Nanobody edits against a STAS-like domain-containing protein

Target, from Alphaproteobacteria: MNTVVFSIAKDFSPHPGPRYAKQGANSGESLRQHLMKILRDHPTKLLIDLDGTKGIGSSFLDEAFGGLVRSEHMSKNDLLNCFEFRSTLDPSYIVEIIDSINRAEPAATH

Starting nanobody, numbered sequentially along the chain: QVQLVETGGGLVQPGGSLRLSCTASGFTFEGYMMTWYRQAPGKQRELVAVIRSSGGPANYTDSVRGRFTISRDNTKNMVYLQMNSLKPEDTAVYYCNVIFGDSWGQGTQVTVSS

All structures and binding outcomes here are computer predictions, not laboratory measurements.

Round 1. Q: Does Ser53Lys + Ile99Val confer improved recognition of the target? A: No, predicted recognition worsens sharply. In the baseline, the starting nanobody, CDR2 Ser53 hydrogen-bonds to target Glu84 through both backbone and side chain, while CDR3 Ile99 rests against target Ile98. The variant cannot be placed reliably, so neither edit can be singled out.

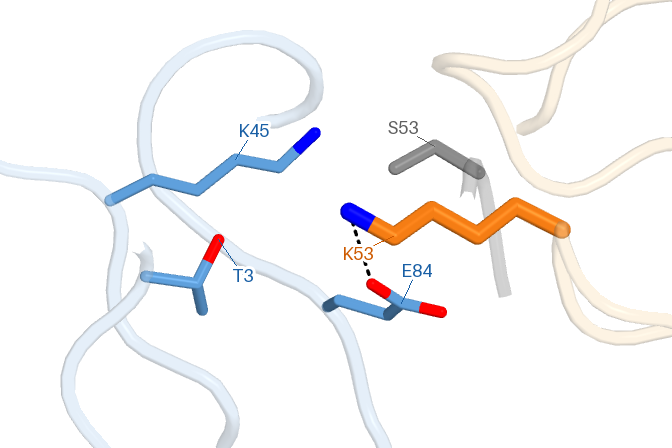
Ser53Lys near target Thr3, Lys45 and Glu84, with the old side chain gray, the new one orange and target residues blue. Each close-up shows one of several predicted models, with close polar atoms joined by dashes; only those that persist from model to model count as bonds in the text.

Round 2. Q: True or false: Ile99Leu strengthens binding to the target. A: False; predicted binding gets much weaker. The original isoleucine touches Ile98 on a target helix, whereas leucine yields no dependable model of the complex. The two are equally large and similarly hydrophobic, so the position of the branch probably matters.

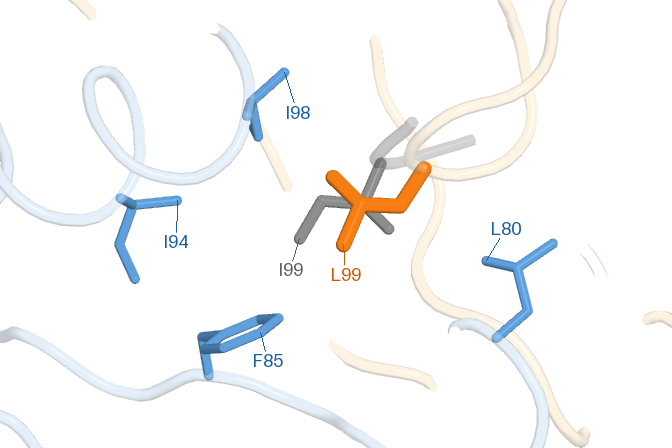
Ile99Leu with target Leu80, Phe85, Ile94 and Ile98.

Round 3. Q: Does Ser53Ile + Ala58Val weaken the interaction between binder and target? A: Yes, the modelled interaction weakens greatly. In CDR2, Ser53 bonds to target Glu84 and Ala58 only grazes target Thr88. The variant's placement is uncertain. Isoleucine lacks serine's hydroxyl, a plausible cost, though the valine may contribute.

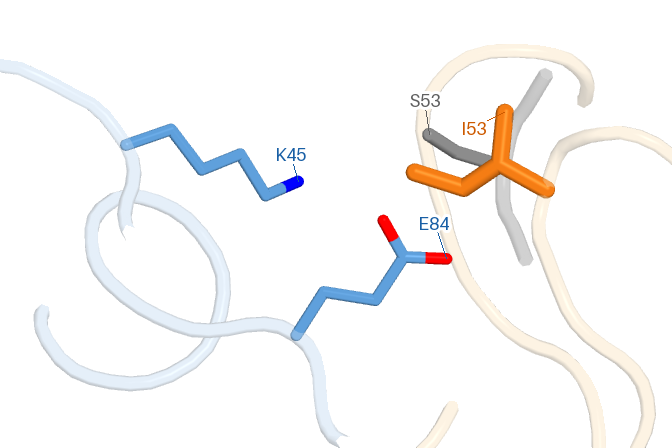
Ser53Ile beside target Lys45 and Glu84.

Round 4. Q: If Met33Gln were made, would binding suffer? A: No, predicted binding would improve greatly. Met33, in CDR1, lies against Glu84 and Phe85 on a target strand. Glutamine keeps the Glu84 contact and hydrogen-bonds to the Phe85 backbone, while binder Phe100 gains a backbone hydrogen bond to target Lys76. An amide of similar length apparently satisfies a backbone group that methionine can only cover. This variant becomes the baseline.

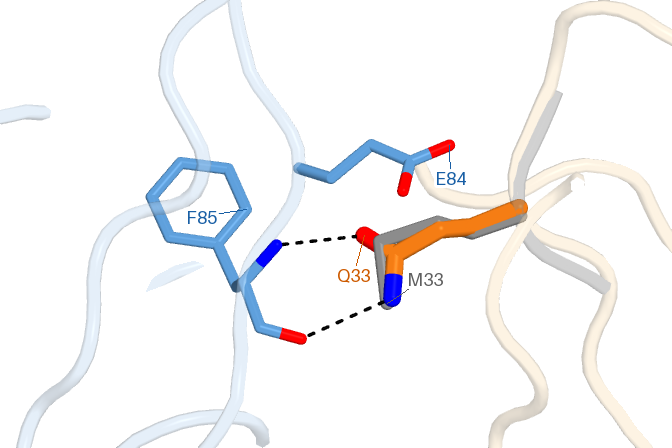
Met33Gln with target Glu84 and Phe85.

Round 5. Q: Is Ser53Arg + Ala58Pro something I'd regret ordering, binding-wise? A: Probably; predicted binding gets far worse. Arg53 keeps the backbone bond to target Glu84, adds a salt bridge to it and hydrogen-bonds to target Thr3, but presses against the likewise positive target Lys45. Binder Arg52 loses its own Glu84 salt bridge, and Phe100 its new backbone bond. Pro58, like alanine, just brushes target Thr88. Crowded positive charges may outweigh the gains, although proline could also strain the loop.

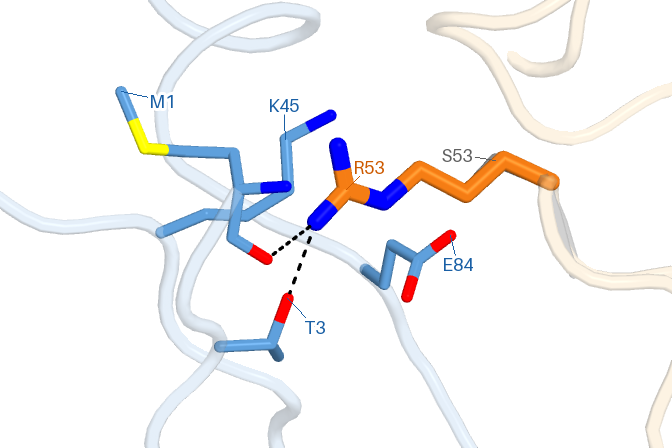
Ser53Arg among target Met1, Thr3, Lys45 and Glu84.

Round 6. Q: Relative to the baseline, is Val50Trp + Ile99Ser a tighter or a looser binder? A: Much looser, by prediction. CDR2 Val50 scarcely reaches target Ile94, and Ile99 sits against target Ile98. No trustworthy arrangement emerges for the variant. Tryptophan may be too bulky, serine may give up needed hydrophobic contact, or both.

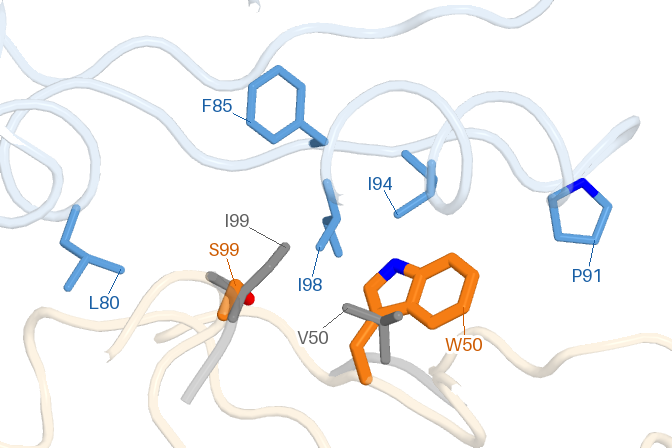
Val50Trp + Ile99Ser with target Leu80, Phe85, Pro91, Ile94 and Ile98.

Round 7. Q: Does Arg52Thr + Pro57Trp confer improved recognition of the target? A: Yes, predicted recognition improves. Arg52, in CDR2, leans on target Leu47 and initially pairs with Glu84, but sits near the target's positive Arg86; threonine makes only faint contact. Pro57 has no lasting contact, whereas tryptophan spreads across target Arg86, Ser87 and Ile94. Elsewhere, binder Asn59 leaves Ile94 and framework Arg65 loses its bond to the target Thr88 backbone. Broader packing and relieved repulsion could both help. The pair joins the baseline.

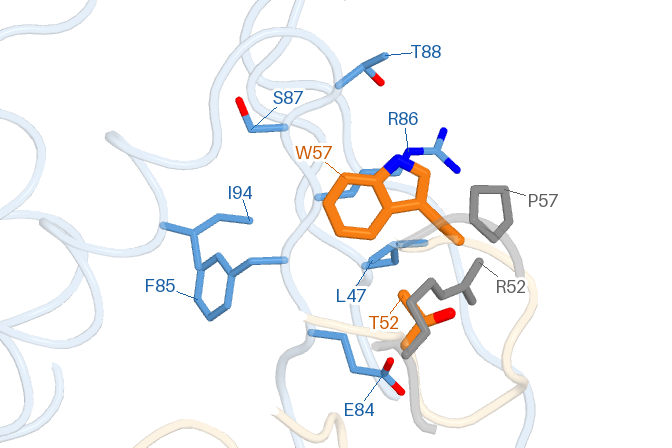
Arg52Thr + Pro57Trp with target Leu47, Glu84 through Thr88, and Ile94.

Round 8. Q: True or false: Trp57Tyr + Asp102Tyr strengthens binding to the target. A: False; computed binding gets weaker. Tyr57 touches target Leu47 and Arg86 but gives up Ser87 and Ile94. In CDR3, Tyr102 trades aspartate's salt bridge with target Lys76 for a hydrogen bond to Asn77 and packing against Asn77 and Leu80. Either the smaller ring or the lost charge pair could be responsible.

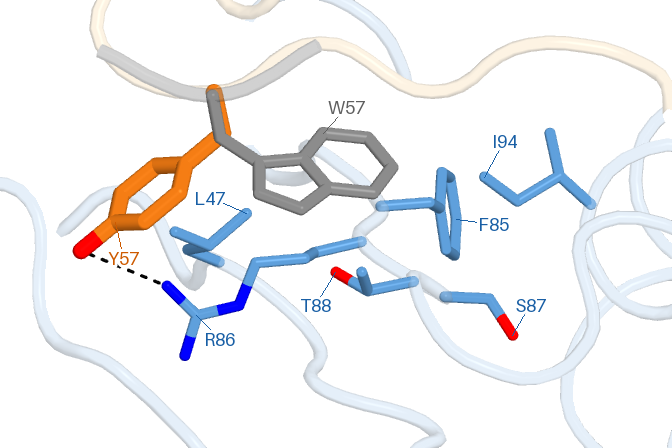
Trp57Tyr with target Leu47, Phe85 through Thr88, and Ile94.

Round 9. Q: Does Ile99Val weaken the interaction between binder and target? A: Yes, it weakens the modelled interaction. Valine still meets target Ile98, so the contacts alone don't explain the drop. With leucine also faring badly, the site seems to need both isoleucine's length and its branching close to the backbone.

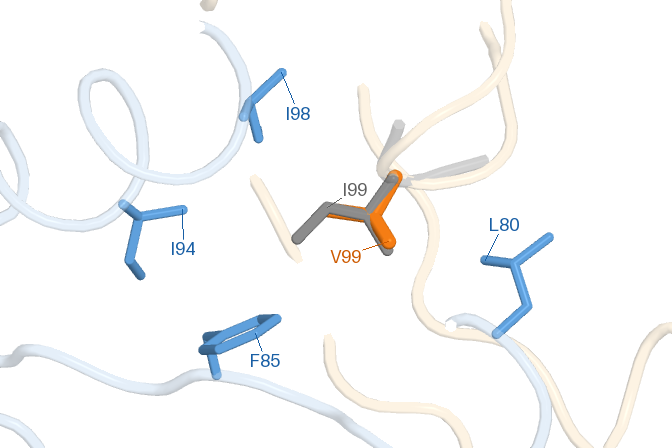
Ile99Val with target Leu80, Phe85, Ile94 and Ile98.

Round 10. Q: If Gln33Arg + Phe100Gly were made, would binding suffer? A: Yes, predicted binding would suffer badly. Gln33 bonds to the target Phe85 backbone, and CDR3 Phe100 nestles among target Leu79, Leu80, Phe85, Ile98 and Ile101. The variant finds no convincing position. Glycine would leave that hydrophobic patch unfilled and arginine may not fit where glutamine does, but the effects cannot be separated.

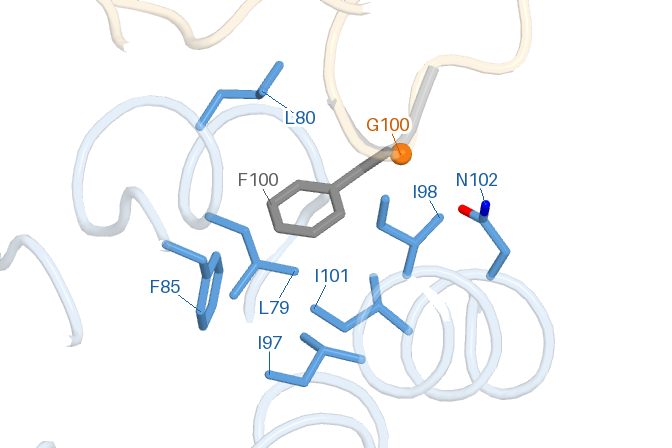
Phe100Gly, overlaid on the baseline's pose, with target Leu79, Leu80, Phe85, Ile98 and Ile101.

Round 11. Q: Is Trp57Leu something I'd regret ordering, binding-wise? A: Probably; predicted binding gets far worse. Leucine keeps only target Arg86, dropping Ser87 and Ile94, and binder Asn59's return to Ile94 does not make up for it. This lone edit shows that the tryptophan matters in the model, probably because its broad ring spans strand, loop and helix at once.

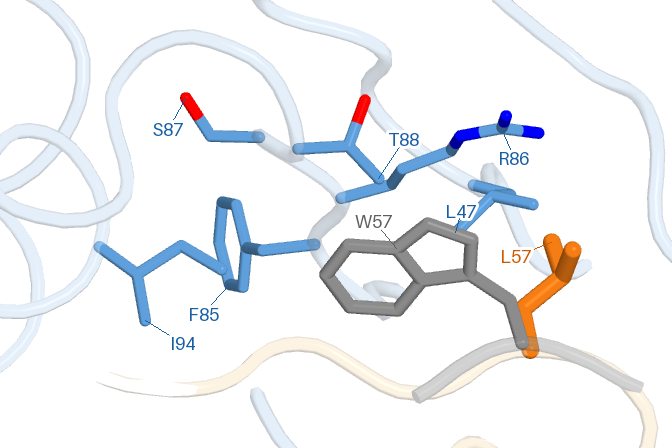
Trp57Leu with target Leu47, Phe85 through Thr88, and Ile94.

Round 12. Q: Relative to the baseline, is Gly31Pro + Ser54Asp a tighter or a looser binder? A: Tighter, by prediction. CDR1 Pro31 keeps glycine's backbone hydrogen bond to target Lys45, CDR2 position 54 has no persistent contact either way, and binder Tyr32 loses a hydrogen bond to target Asn81. These contacts don't account for the gain. Proline may stiffen its loop, or aspartate may offer distant electrostatic attraction. Both edits enter the baseline.

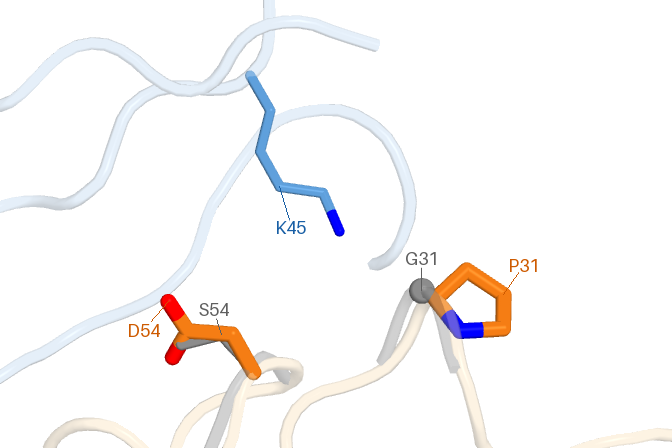
Gly31Pro + Ser54Asp with target Lys45.

Round 13. Q: Does Tyr32Phe + Asn59His confer improved recognition of the target? A: No, predicted recognition worsens. CDR1 Phe32 lies against target Leu80 just as tyrosine does. CDR2 His59 keeps asparagine's contact with target Pro91 but loses its hydrogen bonds to the Ser87 and Thr88 backbone, and binder Trp57 slips off target Ile94. The lost bonds are the likelier cause, though neither edit is tested alone.

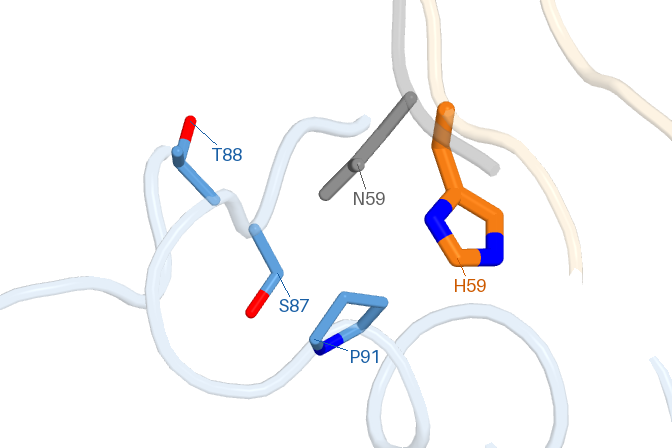
Asn59His with target Ser87, Thr88 and Pro91.

Round 14. Q: True or false: Gln33Phe + Ser53Phe strengthens binding to the target. A: False; predicted binding gets much weaker. Gln33 and Ser53 hydrogen-bond to the target strand at Phe85 and Glu84, respectively, and the variant has no reliable modelled placement. Phenyl rings cannot replace those side-chain bonds and may also crowd the strand.

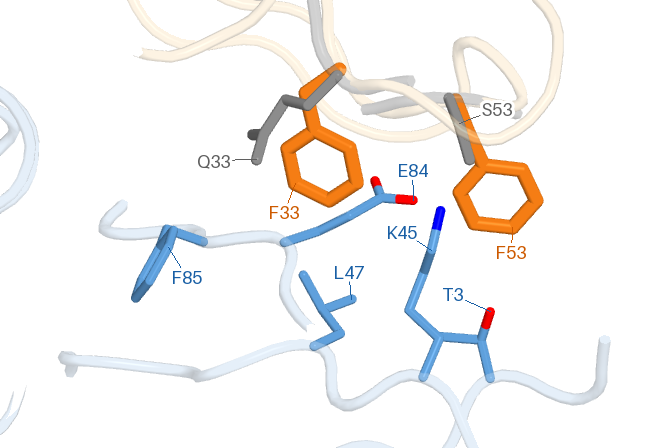
Gln33Phe + Ser53Phe, overlaid on the baseline's pose, with target Thr3, Lys45, Leu47, Glu84 and Phe85.

Round 15. Q: Does Tyr32Trp + Trp57Gln weaken the interaction between binder and target? A: Yes, it weakens the computed interaction. Trp32 keeps target Leu80 and adds a hydrogen bond to Asn81. Gln57 touches and hydrogen-bonds to target Arg86, but surrenders tryptophan's packing on Ser87 and Ile94 and the Thr88 hydrogen bond it makes in this baseline. Binder Asn59 picks up target Arg86 and Ile94, yet these gains apparently cannot replace the ring.

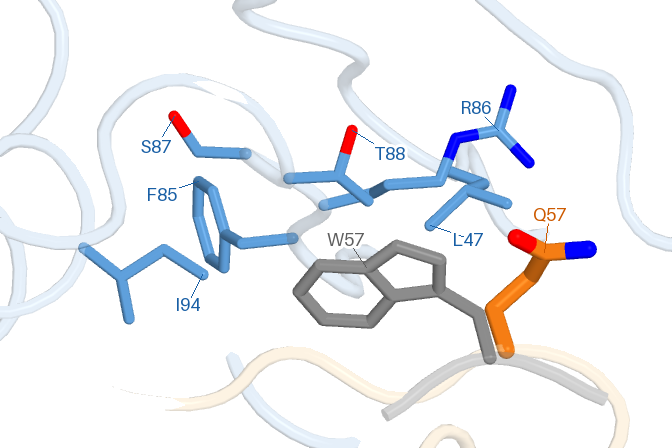
Trp57Gln with target Leu47, Phe85 through Thr88, and Ile94.

Round 16. Q: If Trp57Asp + Ala58Ile were made, would binding suffer? A: Yes, predicted binding would suffer. Asp57 forms a salt bridge with target Arg86 but abandons Ser87, Thr88 and Ile94. Ile58 skims Thr88, where alanine has no stable contact, and binder Asn59 regains Ile94. Coverage seems worth more here than a charge pair, though isoleucine's share is unknown.

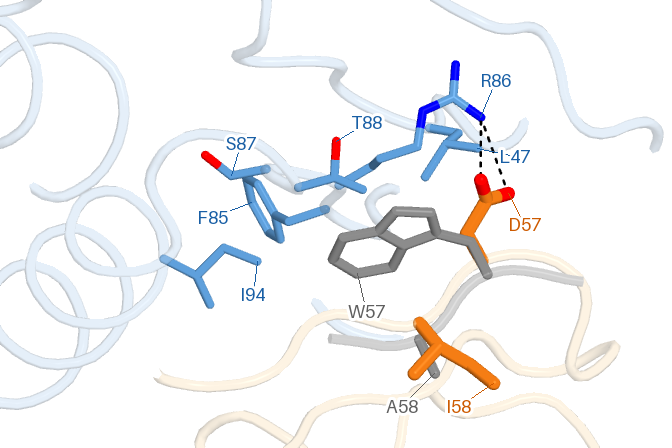
Trp57Asp + Ala58Ile with target Leu47, Phe85 through Thr88, and Ile94.

The best design comes from round 12 and carries Gly31Pro + Met33Gln + Arg52Thr + Ser54Asp + Pro57Trp. It is predicted to bind far better than the start, with a confidently modelled interface.

Final sequence: QVQLVETGGGLVQPGGSLRLSCTASGFTFEPYQMTWYRQAPGKQRELVAVITSDGGWANYTDSVRGRFTISRDNTKNMVYLQMNSLKPEDTAVYYCNVIFGDSWGQGTQVTVSS

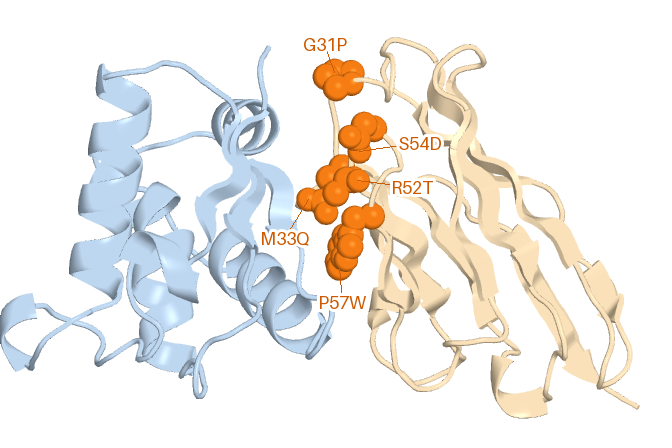
The whole final complex, with the target pale blue, the binder pale orange and side chains that differ from the start as orange spheres.

Q: What does this target want from a binder? A: The predictions favor hydrophobic packing on its helices and hydrogen bonds along its strand and loop. On the helical side, keep binder Phe100 in the patch around target Leu80 and Ile98, and isoleucine specifically at position 99. Binder Tyr32 and Val98 also cover target Leu80, framework Leu47 meets target Val95, and Asp102 pairs with target Lys76.

Along target Glu84 to Thr88, the models favor neutral polar side chains at binder Gln33, Ser53 and Asn59, plus a broad tryptophan at 57 that reaches target Ile94. Thr52, Pro31 and Asp54 are favored only as members of pairs.

The predictions argue against shrinking Trp57 or reshaping Ile99. On evidence from paired edits alone, they also disfavor bulky or positive residues at binder positions 33 and 53, and giving up Phe100 or Asn59. A new salt bridge or hydrogen bond is no guarantee of a predicted gain when established contacts are lost.